Mutating an antibody Fv against a Salmonella ankyrin repeat protein

The target is an ankyrin repeat domain-containing protein from Salmonella enterica.

Target (residues written without a prefix): MNQKLKNNDSHNLFRIKSSEELSKLLSTGTDINMLTSSGQNALFHCKYPELMKEMINAGININQTDTLDRNALFYTLFPETLSVLTEHGIDINHTDTLGRNAFFTLMTLNLPGY

Starting Fv (heavy chain H: and light chain L:, each numbered sequentially): VH: QVQLQESGPGLVKPSETLSLTCTVSGFTGTNYQSHWVRQAPGKGLEWLGVIDQDGITEYNTPFTSRLTISVDTSKNQFSLKLSSVTAADTAVYYCARGPNDVPEHWGQGTLVTVSS VL: EIVLTQSPDFQSVTPKEKVTITCRASQSVRRFLHWYQQKPDQSPKLLIKHASTLESGIPSRFSGSGSGTDFTLTINSLEAEDAATYYCQQYYYDPFTFGQGTKLEIK

Predicted starting complex, target first:
């Protein structure tokens, strides 16, 4: 179920920081797999490894791809969250619309911690 | 080369709305965040909020009722509106952008004075 | 909200000296901390990203270290142009917060 985002929604699934916030949003009927206009679910935006595990356990689609045909691995910027995705079976070989995988993207962006 | 430029009125009356626009040129990233930061004269830096390429926002707590950050992708712009201003909102306002919440690029800043 | 406390608030320094500025977070921000330099009437300039990664174009005399709650910016051989105010910023939790700043002046 896809819902439109509101700029002033303080319970925005895409910027939550804690298990408590996640539980609160889910209890109000928020779809854990709601997408942004670019086709990204909350997994694409999470920098908290334990919260990421909780989202996966709650049924977030680890194989979601955005409008560039990229999965969350393309945007994982930190070793801790990268390892959560790979340990939970994200497709490490997935390629985007240019035929590039996440490893190519991470190498070319000069990201912190890599 | 990436350039960010703040624009808007330099003088705003108390109780009115402060409105600024940041115009971005030369930026080619597809996953990025755009920030507003302010600095009162002689004071430190204060983060106001952020908007990403998909319009997802977060605001600093004191501003949640008064601040709106928005984007206009057709004009390569993002904007700030701060309602009900007082003299305490007098500051230099900076826009910034970068990937992964690393604001690599900053505007020059614009002074906004709140005065009657 | 995460409070960042810098030390010292102000330091008068001699060129060529080693300068150390600290930033302490009220709770762990892991390595999600940036350092900025700001000269009078200029915008902030990113120096160090993610605790220890030197931003492109920044002189190698600058370095950052630390994780968790305790972070250090080091200038190994101060140059006159390094007179500025330095800020740390955490970006682990929303809202992002800055330290109060450390002003360096040349003797």
């Amino acid at each position: 179920m896809n819902q439109k985002l509101k700029n002033n929604d303080s319970h925005n699934l895409f910027r939550i920081k804690s298990s408590e916030e996640l539980s609160k949003l889910l209890s109000t009927g928020t779809d854990i797999n709601m997408l942004t206009s670019s086709g990204q679910n909350a997994l694409f935006h999470c920098k908290y490894p334990e919260l990421m595990k909780e989202m996966i356990n709650a049924g977030i689609n680890i194989n979601q791809t955005d409008t560039l045909d990229r999965n969350a691995l393309f945007y994982t910027l930190f070793p801790e969250t990268l390892s959560v995705l790979t340990e939970h079976g994200i497709d490490i070989n997935h390629t985007d619309t240019l035929g590039r995988n996440a490893f190519f993207t991470l190498m070319t962006l000069n990201l912190p911690g890599y | 080369q990436v350039q960010l430029q703040e624009s808007g009125p330099g003088l705003v009356k108390p109780s009115e709305t402060l409105s600024l626009t940041c115009t971005v040129s030369g930026f080619t990233g597809t996953n990025y965040q755009s920030h507003w930061v302010r600095q009162a004269p002689g004071k430190g830096l204060e983060w106001l909020g952020v908007i990403d390429q998909d319009g997802i926002t977060e605001y600093n707590t004191p501003f949640t009722s008064r601040l709106t950050i928005s984007v206009d992708t057709s004009k390569n712009q993002f904007s700030l509106k701060l309602s009900s201003v007082t003299a305490a909102d007098t500051a230099v306002y900076y826009c910034a952008r970068g990937p992964n919440d690393v604001p690599e690029h900053w505007g020059q800043g614009t002074l906004v004075t709140v005065s009657s | 909200e995460i409070v960042l406390t810098q030390s010292p608030d102000f330091q008068s320094v001699t060129p060529k000296e080693k300068v150390t500025i600290t930033c302490r977070a009220s709770q762990s921000v892991r390595r999600f901390l940036h350092w900025y330099q700001q000269k009078p009437d200029q915008s902030p300039k990113l120096l160090i990203k993610h605790a220890s990664t030197l931003e492109s174009g920044i002189p190698s005399r600058f370095s950052g270290s630390g994780s968790g709650t305790d972070f250090t910016l080091t200038i190994n051989s101060l140059e006159a142009e390094d007179a500025a105010t330095y800020y740390c910023q955490q970006y682990y939790y929303d809202p992002f917060t800055f330290g109060q700043g450390t002003k360096l002046e040349i003797k």

All structures and binding changes here are computational predictions, not observations.

What does H:I56L + L:F96I do to the starting design, our first reference? The mutant is predicted to bind more weakly. In CDR-H2, leucine keeps the packing against F14 but loses R15, while L:I96 in CDR-L3 gives up faint contacts with R15 and K47. The pose shifts, and either mutation could be responsible.

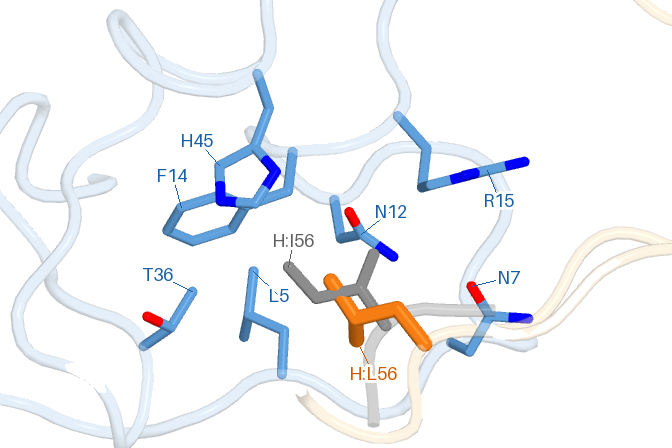
H:I56L near F14 and R15, with the old side chain gray, the new one orange and target residues blue. Dashes in these pictures mark polar contacts in a single prediction; the description keeps to bonds found in a majority of the models.

How does H:N100I in CDR-H3 fare? It is predicted to be deleterious. Asparagine rests against L77, whereas isoleucine meets H45 in a shifted pose. A greasier side chain apparently need not suit a hydrophobic neighbor better.

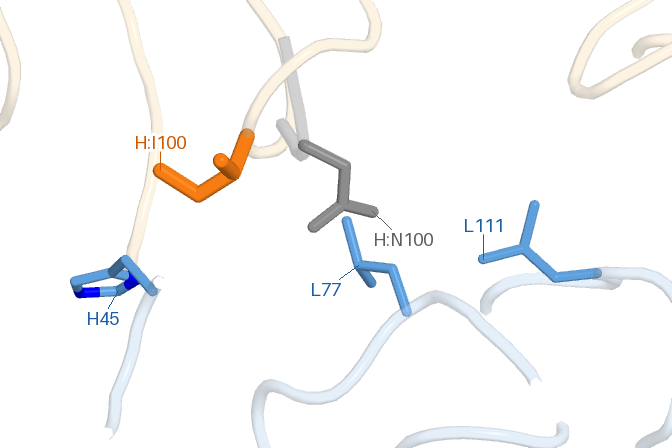
H:N100I with target residues H45, L77 and L111.

What follows from H:T57I + H:D101L? Binding is predicted to be far weaker. In the reference, H:T57 in CDR-H2 only grazes R15, while H:D101 in CDR-H3 forms a salt bridge with K47. Leucine cannot pair with that charge, a plausible cause, but the mutant has no reliable pose to inspect.

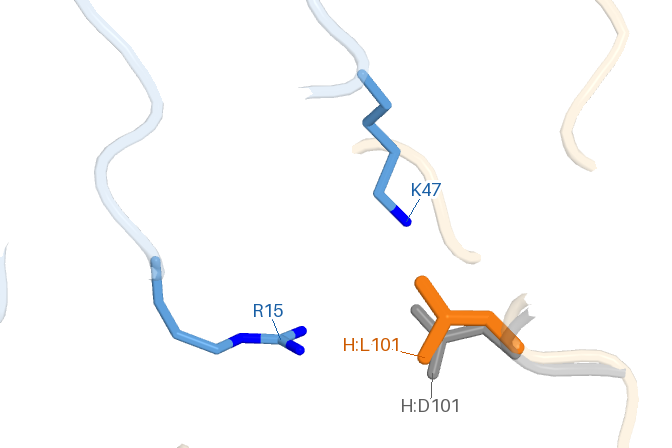
H:D101L laid onto the reference pose, near R15 and K47.

Does H:T30P + L:R31G, in the first CDR of each chain, change binding? The pair is predicted to be neutral, so the reference stays. Proline loses threonine's contact with L68, and glycine brushes F78 where arginine had no steady partner. As the pose shifts, H:N31 leaves Q40 and Y75 while L:H50 gains L111, perhaps in compensation.

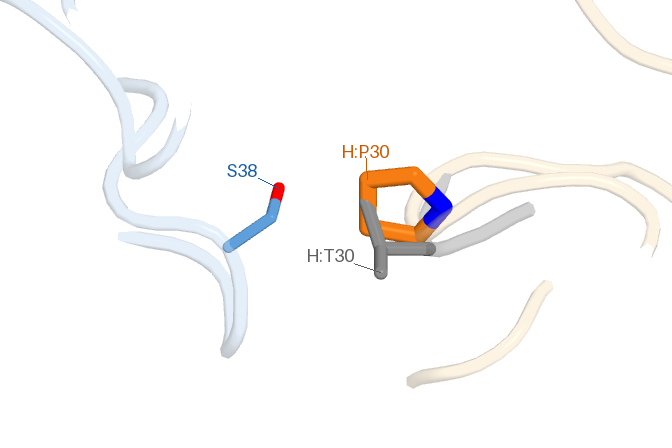
H:T30P near S38, with the old binder laid onto the new pose.

What about L:D94L in CDR-L3? This mutant is predicted to bind more weakly. Aspartate's salt bridge with R15 gives way to leucine packing on K17, and H:D54 loses a hydrogen bond to the S38 backbone. Nonpolar contact seems a poor substitute for charge pairing at this basic patch.

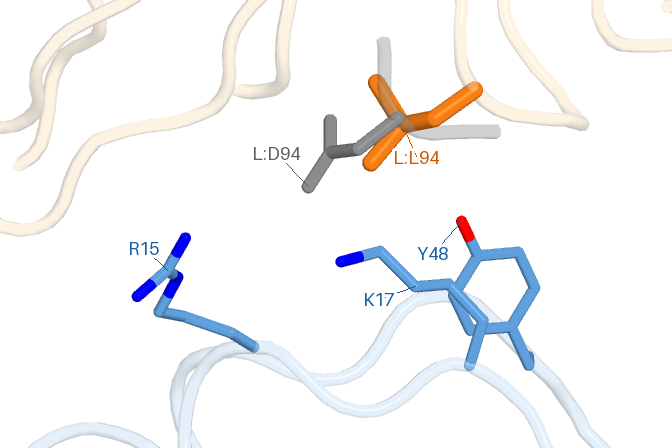
L:D94L with R15, K17 and Y48.

What is the effect of H:D101Y? It is predicted to be deleterious. Tyrosine forfeits the K47 salt bridge and merely skims L77. The pose moves, costing hydrogen bonds to Q40 and the S38 backbone. This single mutation supports the idea that the aspartate anchors CDR-H3.

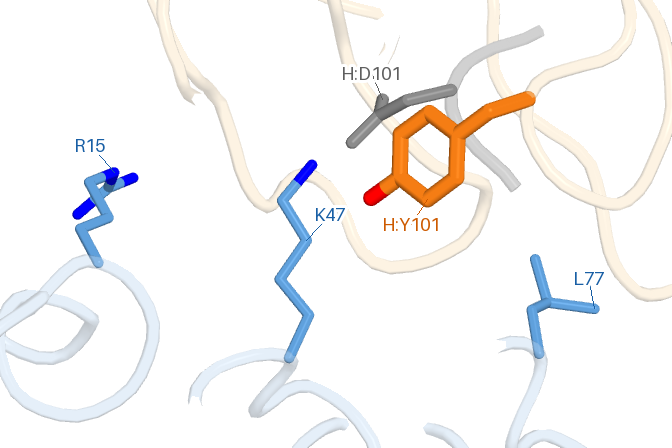
H:D101Y with R15, K47 and L77.

How does L:R30K + L:F96N compare with the reference? It is predicted to bind far more weakly. L:R30 in CDR-L1 packs against P49 and pairs with E80, while L:F96 hardly reaches the target. No dependable pose emerges, so contacts cannot explain the size of the loss. Both mutants that replace L:F96 fare worse, but neither isolates it.

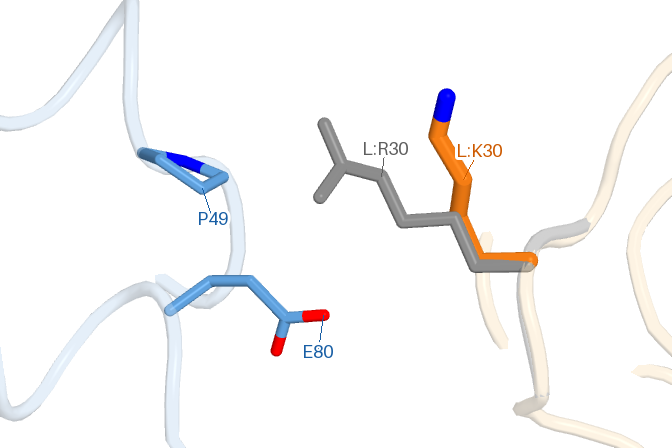
L:R30K laid onto the reference pose, beside P49 and E80.

What happens with L:R31Y? The mutant is predicted to bind more tightly and becomes the reference. Arginine had no lasting contact, but tyrosine lies against F78 and P112, whose nonpolar rings probably suit its aromatic face. L:H50 also gains L111 and L:R30 bonds to the K47 backbone, although H:N31 loses its bond to Q40.

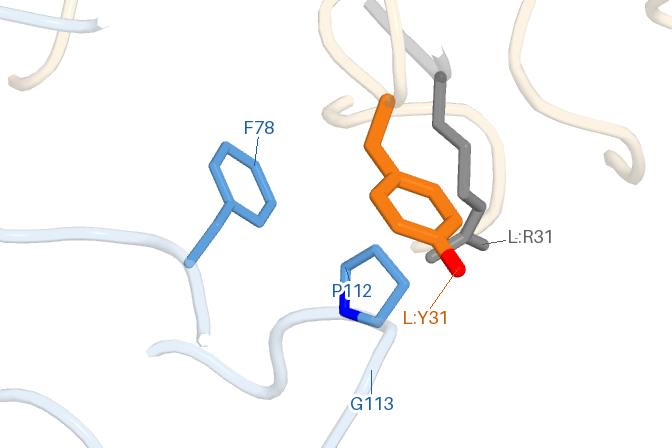
L:R31Y with F78, P112 and G113.

What does adding H:T57K + L:F32Y do? It is predicted to be beneficial, and both mutations join the reference. H:K57 packs against S10, where threonine only grazed R15, and neighboring H:I56 gains the target's H11. L:Y32 in CDR-L1 keeps phenylalanine's contacts with K47 and F78, while L:R30 loses its bond to K47. The added packing may help, but the credit cannot be divided.

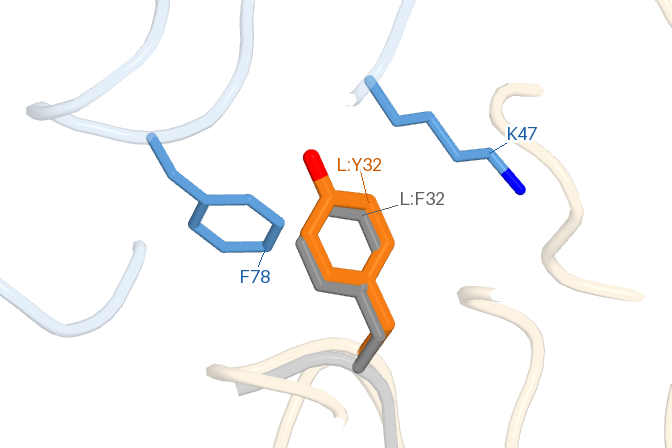
L:F32Y with K47 and F78.

Where does L:R30S + L:Y91A lead? Binding is predicted to be tighter, making this the reference. Serine gives up P49 and the E80 salt bridge, while L:A91 in CDR-L3 retains a hydrogen bond to K47 that needs only its backbone. L:Y92 gains hydrogen bonds to K47 and L:Y32 reaches L77, though H:E58 loosens from R15. The smaller side chains may together let their neighbors settle closer.

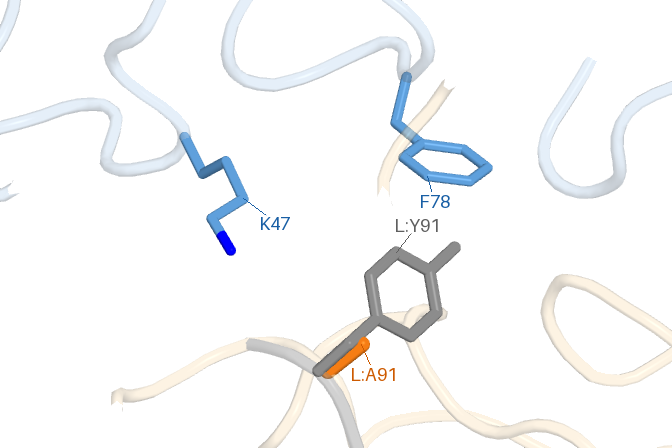
L:Y91A beside K47 and F78.

Does H:T30P + L:Y92F make a difference? It is predicted to be neutral and is not kept. Proline packs against L68, which threonine now only brushes. Phenylalanine loses the hydroxyl's bond to the K47 backbone but preserves the packing and its own backbone bonds to K47 and Y48, suggesting that the hydroxyl is dispensable.

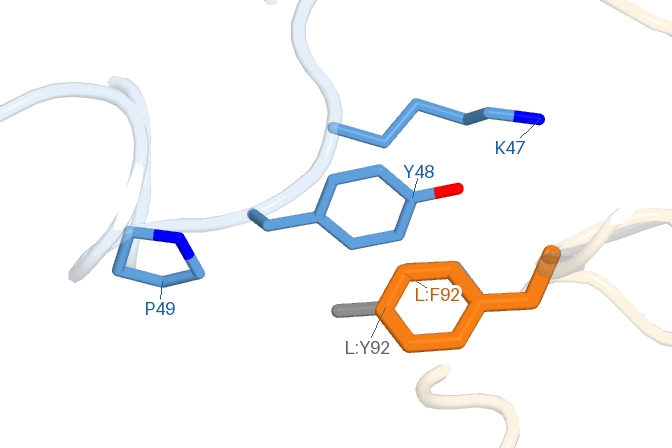
L:Y92F with K47, Y48 and P49.

And L:Y93T, next along CDR-L3? Predicted binding is about the same, and the reference stands. Threonine still touches K17 and replaces tyrosine's packing on Y48 with a hydrogen bond, apparently an even trade.

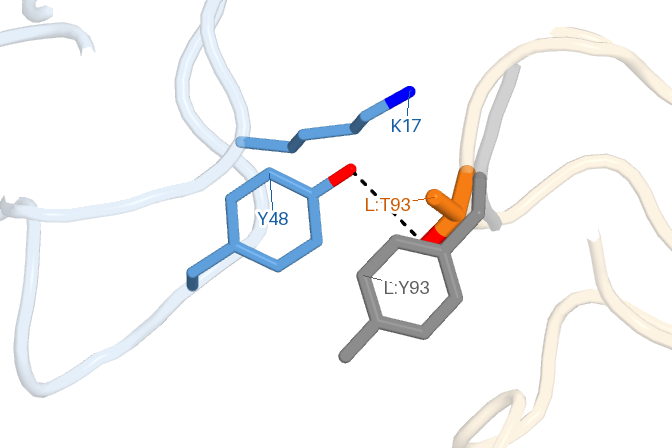
L:Y93T with K17 and Y48.

What comes of H:Q53S + L:D94W? The pair is predicted to be deleterious. In CDR-H2, serine drops glutamine's marginal contacts with S38 and Q40, and nearby H:D54 and H:I56 lose contacts with S38 and T36, respectively. Tryptophan loses the R15 salt bridge and the backbone bond to K17. The missing charge is a likely contributor, as with L:D94L.

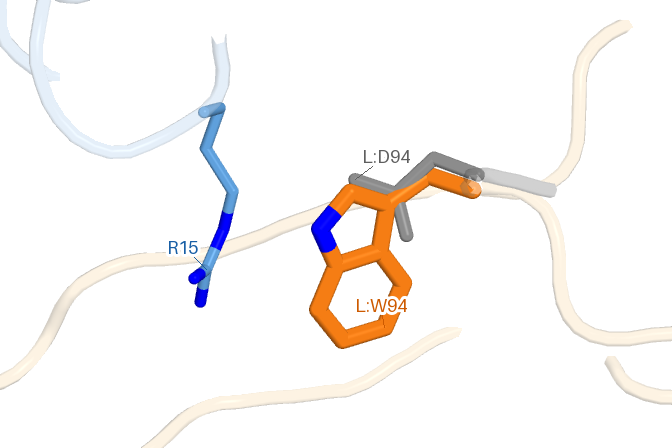
L:D94W beside R15.

How does CDR-H2 respond to H:E58W? The mutation is predicted to be neutral and is left behind. Glutamate scarcely meets R15, whereas tryptophan packs against both N8 and R15. Meanwhile L:D94 loses its backbone bond to K17, which may cancel the gain.

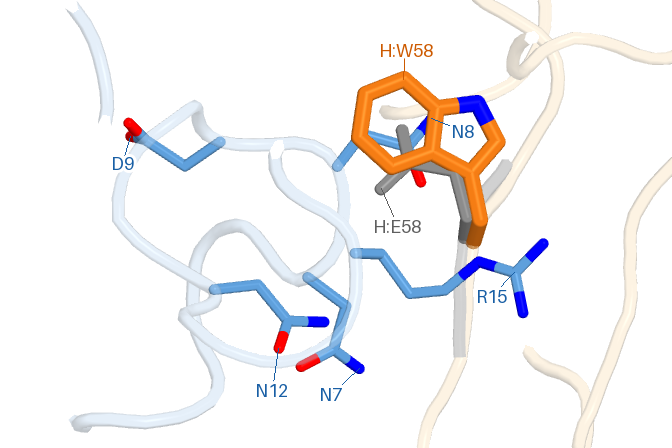
H:E58W with N8, N12 and R15.

What does H:N100L do? This mutant is predicted to bind more weakly. Like isoleucine before it, leucine trades L77 for H45 as the pose shifts. H:N31 leaves Y75, and H:D54 loses bonds to T36 and the S38 backbone while gaining S37. Both aliphatic replacements seem to disturb how the heavy chain sits.

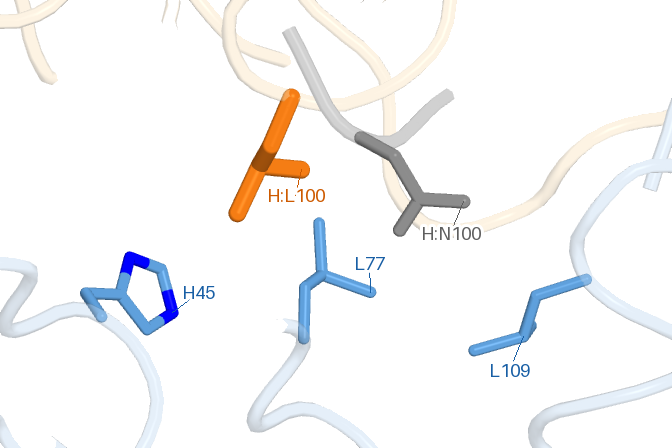
H:N100L with target residues H45, L77 and L109.

What results from L:Y31G + L:D94E? Binding is predicted to be far weaker. Glycine abandons tyrosine's packing on F78, P112 and G113, leaving only a trace of contact with F78, and L:H50 loses L111. Glutamate keeps the R15 salt bridge but not the backbone bond to K17. Losing the ring probably matters, although the longer acid may contribute too.

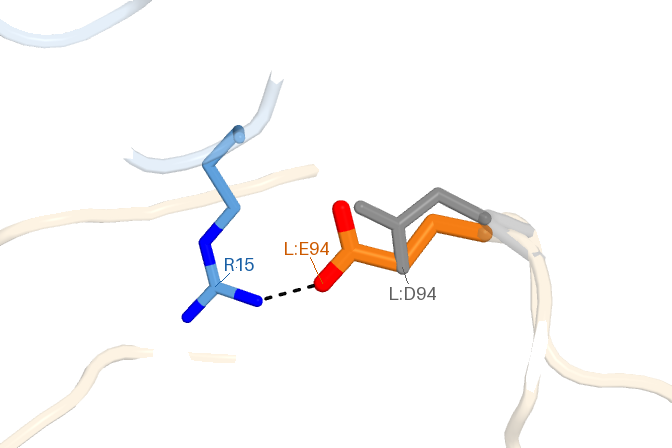
L:D94E beside R15.

The best design carries H:T57K + L:R30S + L:R31Y + L:F32Y + L:Y91A and is predicted to bind far more tightly than the start, with a confidently modelled interface.

Final Fv: VH: QVQLQESGPGLVKPSETLSLTCTVSGFTGTNYQSHWVRQAPGKGLEWLGVIDQDGIKEYNTPFTSRLTISVDTSKNQFSLKLSSVTAADTAVYYCARGPNDVPEHWGQGTLVTVSS VL: EIVLTQSPDFQSVTPKEKVTITCRASQSVSYYLHWYQQKPDQSPKLLIKHASTLESGIPSRFSGSGSGTDFTLTINSLEAEDAATYYCQQAYYDPFTFGQGTKLEIK

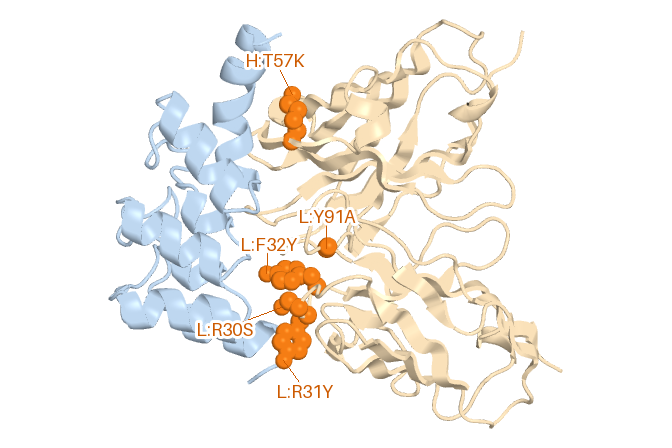
The final complex, with the target pale blue, the binder pale orange and side chains that differ from the start as orange spheres.

Against this target, the predictions favor aromatic side chains at L:31 and L:32, which together cover L77, F78, P112 and G113, and aspartates at H:101 and L:94 to pair with K47 and R15. CDR-L3 holds K47 and Y48 through backbone hydrogen bonds, with alanine sufficient at L:91, either tyrosine or phenylalanine at L:92, and tyrosine or threonine at L:93. On the heavy chain, the favored design keeps polar H:N31 and H:D54 bonded to Q40 and the T36 to S38 loop, H:I56 against F14 and R15, and H:N100 against L77.

The predictions argue against swapping H:D101 or L:D94 for hydrophobic or aromatic residues, and against leucine or isoleucine at H:100. Replacing L:F96 or stripping the ring from L:Y31 also looks risky, though that evidence comes from paired mutations.